Substitutions in a nanobody against Sulfuracidifex IMP dehydrogenase

The nanobody covered a surface of Sulfuracidifex inosine-5'-monophosphate dehydrogenase made of a loop near the start of the chain, an adjoining helix and the edges of nearby strands. The structures and binding effects described here were computed, so they are presumably reasonable guesses, but none was measured.

Target sequence: MDQHYISRKVIVAKPSDLLVDSAKDMSLLNISALAVVDEKGRMIGILTERDITRAAADGNLNSTVADYMTKDVIGIDASADLQDAARLMIDKGIRHLPVTDKGKVVGIISIRDIAKAIIQI

Starting nanobody: QVQLQESGGGLVQPGGSLRLSCAASGSISSFNYMGWYRQAPGKQRELVAAILSDGGTKYADSVKGRFTISRDNAKNTVYLQMNSLKPEDTAVYYCTANGVVVGGKYWGQGTQVTVSS

Structure prediction before any mutation:
């Protein structure tokens, strides 16, 4: 997978962060997902705008990232092609995939990033 | 581990200017964004300015046109130029840096800005 399609703006959150602060990051930076990392910087979850929406509906925006993040993170290797990424997103009903290289998170690719890649041919 | 140290805060009259600096102990080109939060007493923190790794800048509506964020990669420093300051800008200003590649999210200890006659 060409690294140009991978969002280099992987913004992180910690499990203990307040959801309201993560929402502020997403809003100002115009991003739809945050990588949730542990104390060593390892990805342990993903938080999306949909998770913020659920928290707002629950009245729980003062809760933490850990309470709303997706813990079973589905990732894809950086060597995979865009069709593999798109198929995985469709099959799992998700719009964002962490991208790994040698076990390390190097980016997030969205369905929008895939669409941009197709158009640039 | 990256350390962030803010400086440049102080007391200023309404309409005045200040320039905040945030010096990093390591390369700032590795972060996906660096930015400035502020927190007034009894209020939630707000992200007021950010500079992204591609050089793009973002501002909260409350500071647009008055604040400018910039960086100097050679000095590993990010700046916040604050013009036309108002009493509502009174807060502790925190530098933040964020990126998975550098292993996380980092905060400075804060610098006080007070806008008062």
């Amino acid at each position: 997978m060409d690294q140009h399609y991978i969002s280099r703006k992987v913004i992180v959150a910690k499990p203990s962060d307040l959801l309201v602060d993560s929402a502020k990051d997403m809003s100002l930076l115009n991003i739809s997902a945050l990588a949730v990392v542990d104390e060593k910087g390892r990805m342990i979850g993903i938080l999306t705008e949909r998770d913020i929406t659920r928290a707002a509906a629950d009245g729980n925006l003062n809760s933490t990232v850990a309470d709303y993040m997706t813990k079973d993170v589905i990732g894809i290797d950086a060597s995979a092609d865009l069709q593999d990424a798109a198929r995985l997103m469709i099959d799992k009903g998700i719009r964002h995939l962490p991208v790994t290289d040698k076990g390390k998170v190097v980016g997030i690719i969205s369905i929008r990033d895939i669409a941009k890649a197709i158009i640039q041919i | 581990q990256v350390q962030l140290q803010e400086s440049g805060g102080g007391l200023v009259q309404p309409g005045g200017s200040l320039r905040l600096s945030c010096a990093a102990s390591g390369s700032i080109s590795s972060f996906n964004y660096m930015g400035w939060y502020r927190q007034a007493p009894g209020k939630q923190r707000e992200l007021v300015a950010a500079i992204l790794s591609d050089g793009g800048t973002k501002y909260a509506d409350s500071v647009k046109g008055r604040f400018t964020i910039s960086r100097d990669n050679a000095k590993n420093t990010v700046y916040l130029q604050m013009n036309s300051l108002k009493p509502e800008d009174t807060a502790v200003y925190y530098c933040t840096a964020n990126g998975v590649v550098v292993g996380g999210k980092y905060w400075g200890q804060g610098t006080q800005v007070t806008v008062s006659s």

Numbering runs sequentially along each chain, without an antibody scheme. Every substitution was in the nanobody, and each mutant was compared with the parent sequence, meaning the best design up to that point.

V101A shortened a CDR3 valine that had no steady contact with the target. Next to the parent sequence, this mutant was predicted to bind about equally well. Alanine made no steady contact either, which probably explains the indifference, and valine stayed.

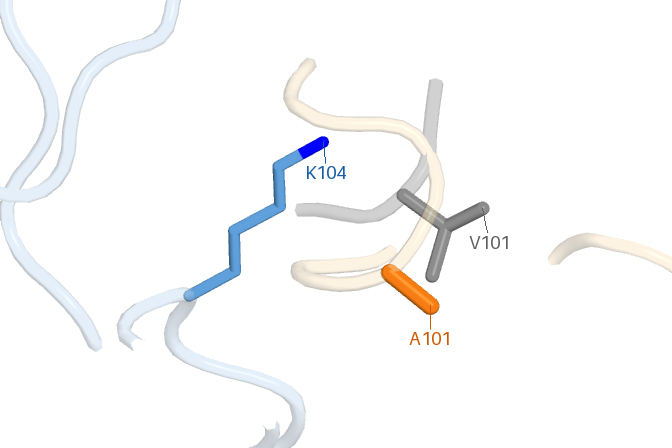
V101A near target Lys104, with the old side chain gray, the new one orange and target residues blue. Each close-up shows one of several predicted models, with close polar atoms joined by dashes; the text goes by what most predictions agree on, which may be fewer bonds.

G104W replaced a CDR3 glycine that grazed target Val12. It seemed to diminish predicted affinity and was dropped. The mutant could not be placed reliably on the target, perhaps because the indole ring lacked room or the loop needed glycine's flexibility.

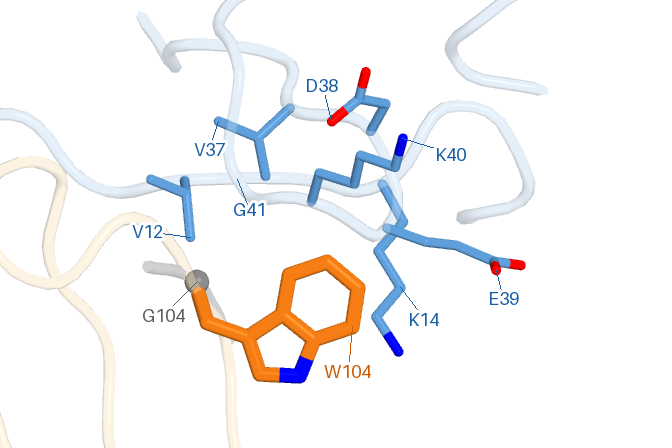
G104W with target Val12, Lys14, Val37 and Asp38 through Gly41.

S53D changed a CDR2 serine with no lasting target contact. Following it, the nanobody was expected to bind about as strongly as before. The aspartate formed a salt bridge with target Lys9, but exposed charge pairs often only repay the cost of shedding water. Serine was retained.

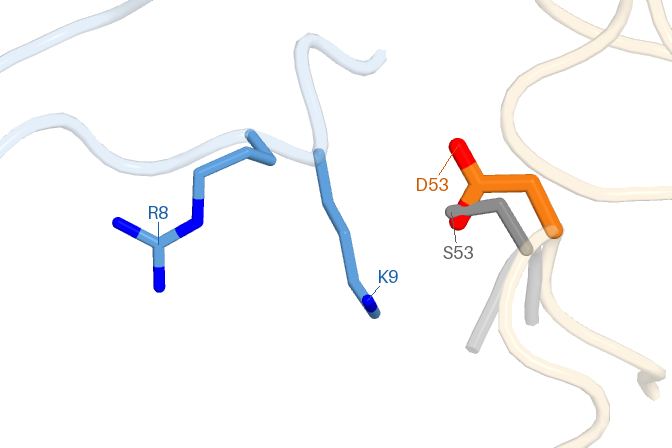
S53D with target Arg8 and Lys9.

N98Y altered a CDR3 asparagine that lay against target Ile11 and Val12 and hydrogen bonded to the Val12 backbone. Predicted affinity turned out far lower, and the mutant was discarded. No dependable binding arrangement emerged. A small amide suits an exposed backbone edge, and a bulky ring probably could not take its place.

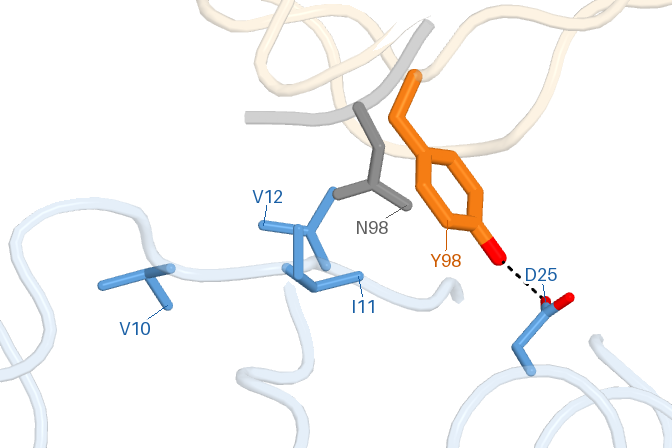
N98Y with target Val10, Ile11, Val12 and Asp25.

G104P put proline at the glycine beside target Val12. The modelled interaction suffered badly, so glycine stayed. The mutant's position on the target was uncertain. Proline restricts the backbone, so it may have prevented a bend that glycine allowed.

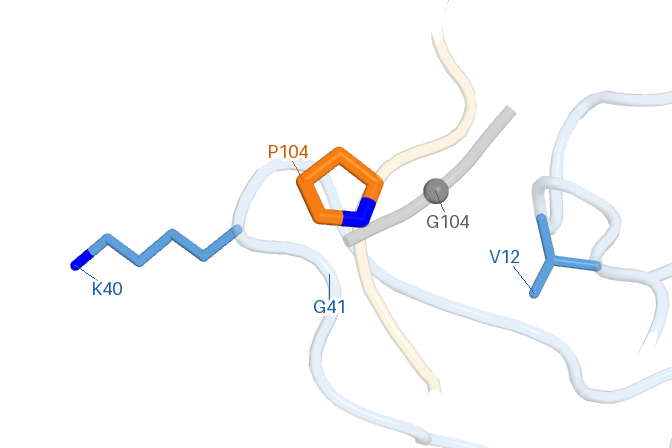
G104P with target Val12, Lys40 and Gly41.

N32A+Y33H+N98W changed CDR1 and CDR3 together. Asn32 had hydrogen bonded to the backbone of target Arg8 and Val10 and rested against Lys9. Tyr33 had covered target Ile11 and Leu29 and hydrogen bonded to Asp25, while Asn98 held the target's Val12 backbone. The mutant showed a large loss of predicted affinity and was rejected. It had no credible placement, and blame could not be divided, although tryptophan at 98 echoed the trouble with tyrosine.

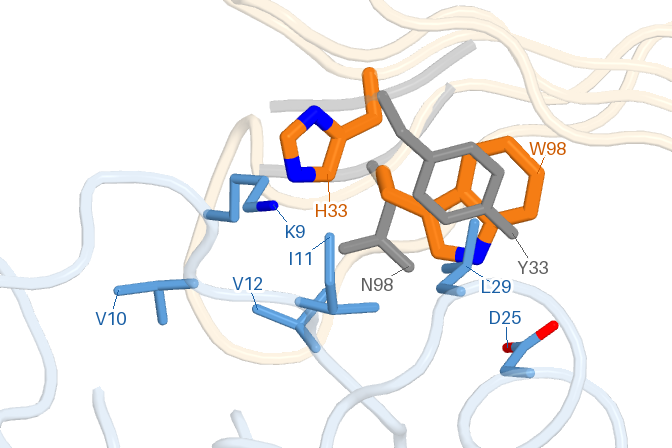
Y33H and N98W laid onto the parent's pose, with target Lys9 through Val12, Asp25 and Leu29.

N32S+K58Q+V101E replaced the asparagine on the target's Arg8 to Val10 backbone, a CDR2 lysine lying over target Leu28 and Leu29, and the idle Val101. This mutant was predicted to bind better and became the parent sequence. Ser32 kept the hydrogen bond to target Val10 and nestled against Lys9 and Ile11. Gln58 still touched target Leu28, and Glu101 just reached Lys9. A snugger fit at 32 or less positive charge facing a lysine-rich surface could have helped, but this mutant did not separate them.

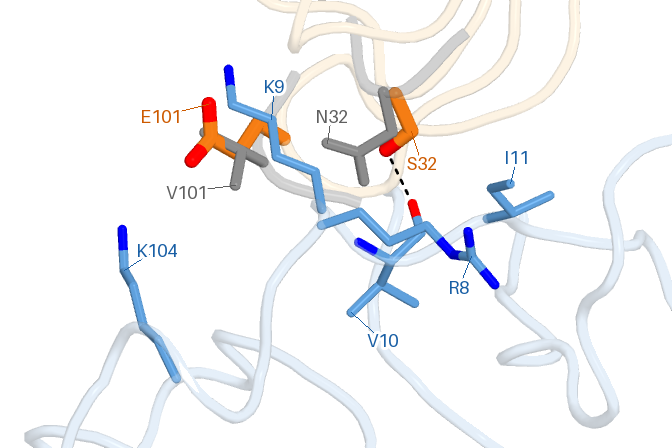
N32S and V101E with target Arg8 through Ile11 and Lys104.

S29N+S32L+G103Y changed Ser29, whose backbone bonded to target Lys9, Ser32 beside target Val10, and Gly103, which skimmed target Lys14, Val37, Asp38, Glu39 and Gly41. The combination seemed to diminish predicted affinity sharply and was not kept. No trustworthy complex was obtained. Leucine could not supply serine's hydrogen bond and tyrosine may have been crowded, but neither was isolated.

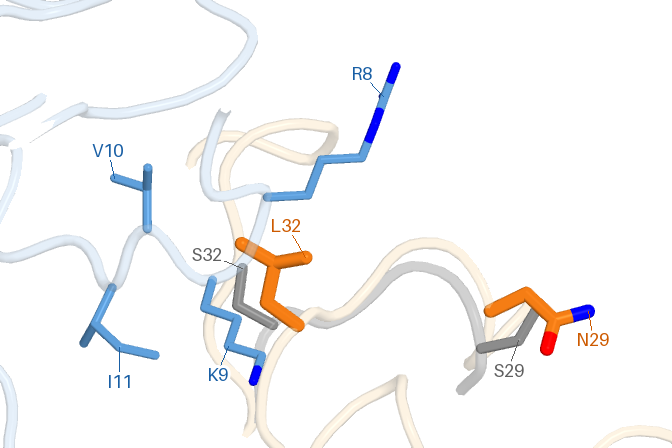
S32L and S29N with target Arg8 through Ile11.

G103E changed that same glycine alone, next to the target's Asp38 and Glu39. Following it, the nanobody was expected to bind more weakly, so Gly103 remained. Glutamate only brushed target Lys14, Lys40 and Gly41, and nanobody Tyr33 lost its packing against target Asp25. An acid near an acidic turn, with no salt bridge in return, was plausibly a poor trade.

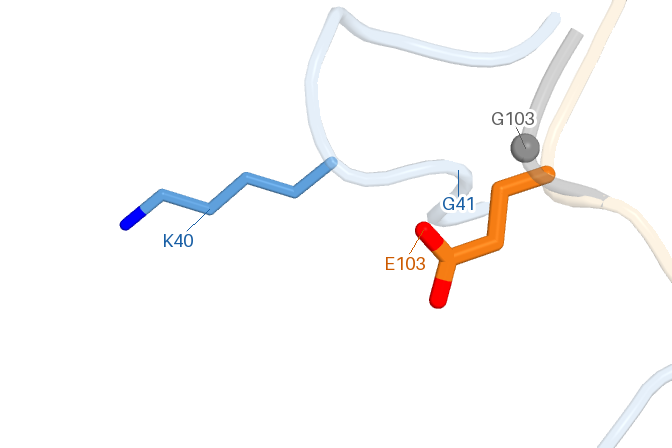
G103E with target Lys40 and Gly41.

G99D replaced a CDR3 glycine in light contact with target Val10 and Val12. Predicted affinity turned out higher, and the substitution was carried forward. The aspartate itself only grazed target Val12, but nanobody Glu101 now paired with target Lys104 and Leu52 met target Arg8. The benefit may have come from reshaping the loop or adding negative charge near basic residues.

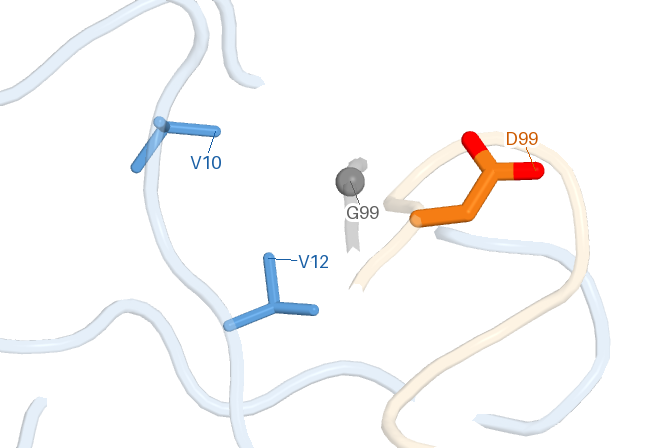
G99D with target Val10 and Val12.

S30T+N98D+E101V altered Ser30, whose backbone bonded to target Lys9, Asn98 on the target's Val12 backbone, and Glu101, the partner of target Lys104. The computed interaction suffered greatly, and the parent sequence stood. The binding geometry was left unresolved. Aspartate lacks asparagine's hydrogen bond donor and valine cannot form a salt bridge, so either could have contributed.

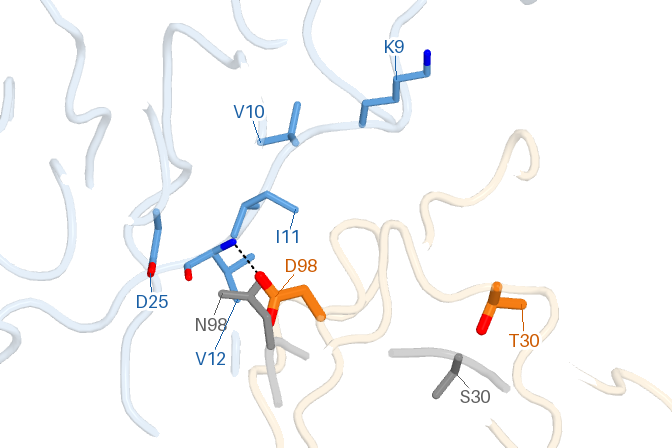
N98D and S30T with target Lys9 through Val12 and Asp25.

Y33L+G103V+Y106R replaced the tyrosine spanning target Ile11, Asp25 and Leu29, the glycine by the target's acidic turn, and a CDR3 tyrosine grazing target Lys14. The mutant showed a large loss of modelled affinity and was set aside. Leu33 kept the hydrophobic contacts but lost the hydrogen bond to target Asp25. Val103 found no steady partner, and Arg106 brought positive charge close to target Lys14. Nanobody Ser30 and Tyr37 also lost hydrogen bonds, so the damage probably had several sources.

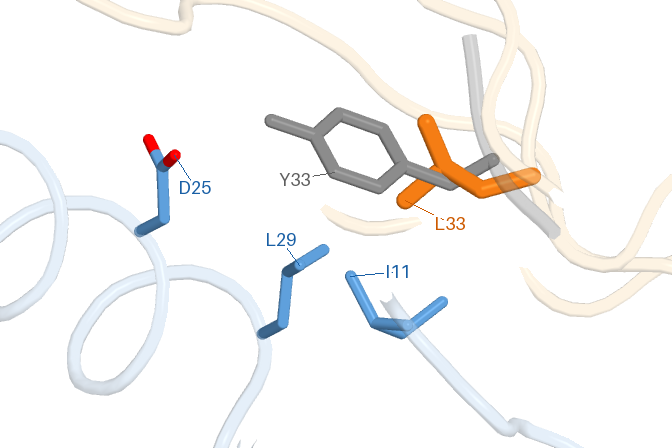
Y33L with target Ile11, Asp25 and Leu29.

G104Y replaced the glycine that now lightly touched target Val12, Lys14 and Val37. This mutant was predicted to bind far worse and was dropped. Tyrosine lay along target Lys14 and hydrogen bonded to it, yet CDR1 lost contacts with target Lys9, Ile11 and Asp25. Accommodating a side chain here apparently unsettled the rest of the interface.

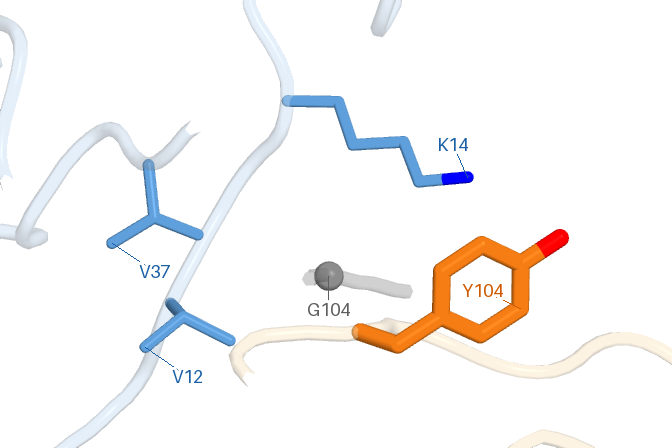
G104Y with target Val12, Lys14 and Val37.

V100H changed a CDR3 valine resting against target Val10 and Val12. It seemed to diminish predicted affinity, and valine was kept. Histidine touched target Lys9 and Val10 but left Val12. A compact hydrophobic group probably suited these valines better than a polar ring.

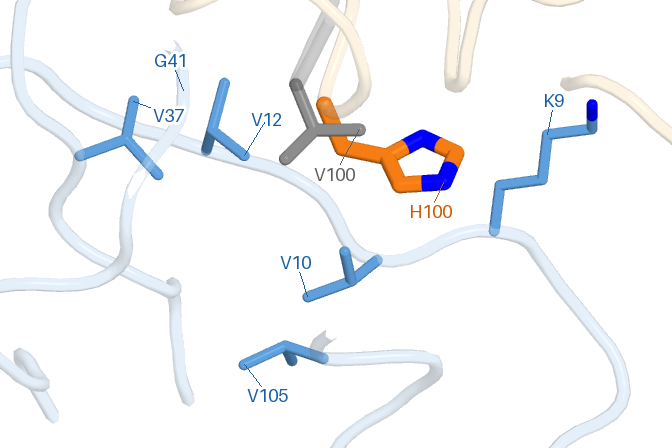
V100H with target Lys9, Val10, Val12, Val37, Gly41 and Val105.

S32T+V102S+G104A changed the serine bonded to target Val10, a valine grazing target Glu39, and the glycine near target Val12. Following these, the nanobody was expected to bind far more weakly, and none was retained. It could not be positioned with confidence. Losing Gly104 matched earlier setbacks, although the other substitutions may have mattered too.

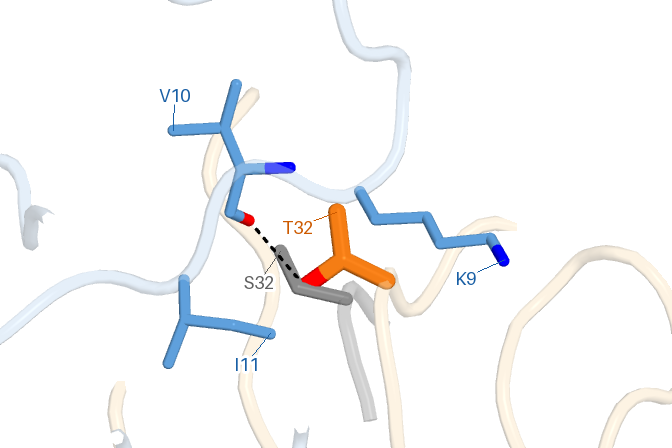
S32T with target Lys9, Val10 and Ile11.

V102I slightly enlarged the valine at the edge of target Glu39. Predicted affinity turned out higher, making this the parent sequence. Isoleucine still only grazed that glutamate. Nanobody Trp107 gained contact with target Asp21, while Gln44 and Arg45 lost hydrogen bonds to target Lys24, and Ser53 lost its bond to target Lys9. These contacts did not explain the gain.

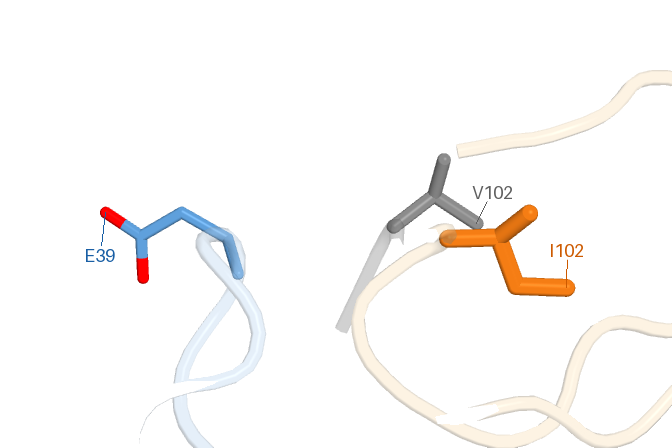
V102I with target Glu39.

D99Q removed the charge from an aspartate that, in this parent, formed a salt bridge with target Lys9. The predicted interaction suffered, so aspartate stayed. Glutamine merely brushed target Val12, and the hydrogen bonds regained by nanobody Gln44 and Ser53 did not compensate. Since aspartate beat both glycine and glutamine, its charge probably mattered.

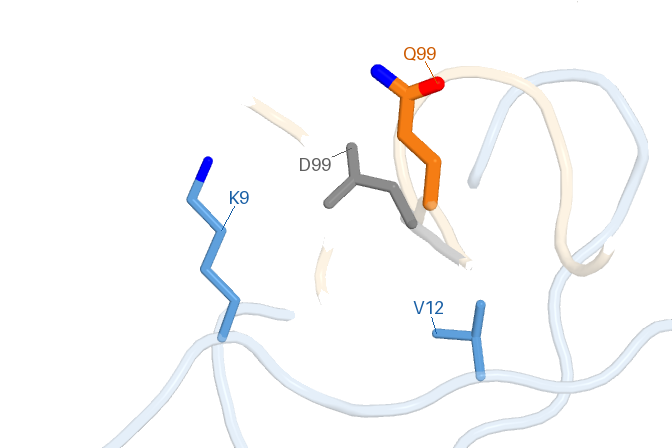
D99Q with target Lys9 and Val12.

G104N put a modest polar side chain on the glycine near target Val12, Lys14 and Val37. The mutant showed a large loss of computed affinity and was rejected. Asparagine hydrogen bonded to target Lys14, but the nanobody shifted and CDR1 lost contacts with target Lys9, Ile11 and Asp25. Large, rigid and polar replacements had all fared poorly, suggesting a need for glycine's small size or backbone freedom.

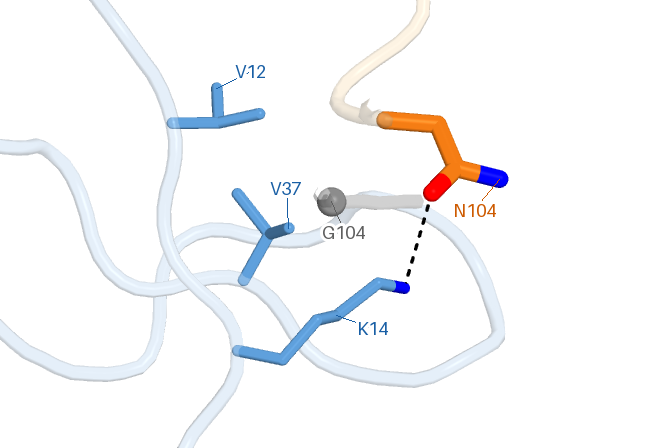
G104N with target Val12, Lys14 and Val37.

S32N restored the original asparagine where serine bonded to the target's Val10 backbone and sat against Lys9 and Ile11. Next to the parent sequence, it was predicted to bind far worse, and serine stayed. Asparagine kept the hydrogen bond and touched target Val10 but gave up Lys9 and Ile11. This isolated position 32 and suggested that, in this background, the smaller serine fitted the loop better.

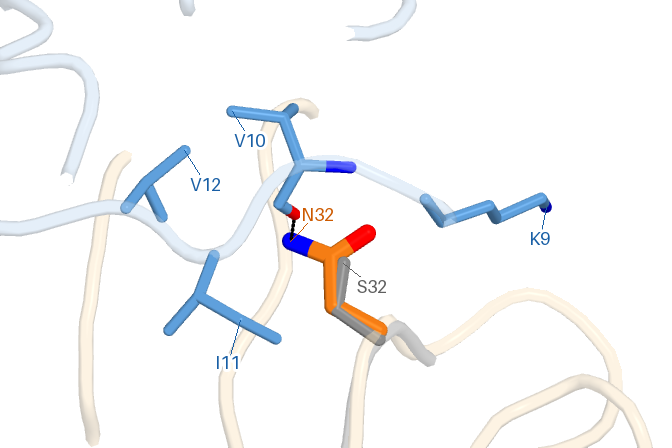
S32N with target Lys9 through Val12.

The best design overall carried N32S+K58Q+G99D+V101E+V102I. It was predicted to bind far better than the starting nanobody, with a confidently modelled interface.

Final nanobody: QVQLQESGGGLVQPGGSLRLSCAASGSISSFSYMGWYRQAPGKQRELVAAILSDGGTQYADSVKGRFTISRDNAKNTVYLQMNSLKPEDTAVYYCTANDVEIGGKYWGQGTQVTVSS

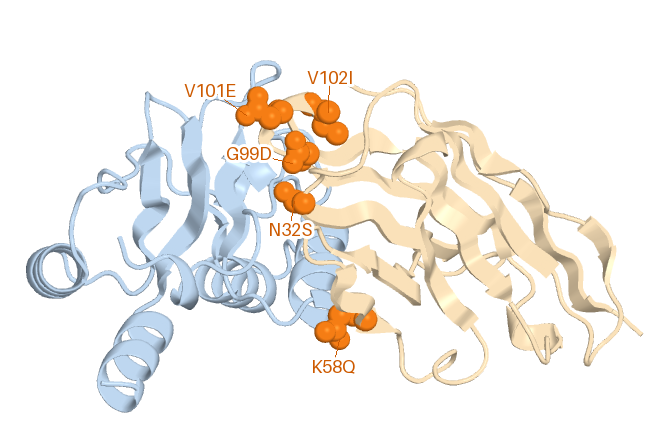
The final complex, with the target pale blue, the nanobody pale orange and side chains that differ from the start as orange spheres.

For this target, the predictions favored small polar side chains along the exposed loop backbone, with nanobody Ser32 bonding to target Val10 and Asn98 to target Val12. They also favored acids in CDR3, with Asp99 facing target Lys9 and Glu101 facing target Lys104, although an extra acid at 53 added nothing. Compact hydrophobic residues suited positions 100 and 102.

On the target helix, Asp25 accepted hydrogen bonds from nanobody Tyr33 and Tyr37 and paired with Lys105. Target Asp21 paired with nanobody Arg45, and the target's Leu28 and Leu29 were covered by nanobody Tyr33, Leu47 and Gln58. These roles came mainly from the modelled structures, as none of these nanobody positions was changed alone.

The predictions argued against replacing Gly104, putting a ring at 98 or histidine at 100, returning to asparagine at 32, or placing an acid at 103. Positive charge beside target Lys14 was also suspect, though it was only tried in combination. A new local hydrogen bond did not pay when it came with a loosening of CDR1 from the target.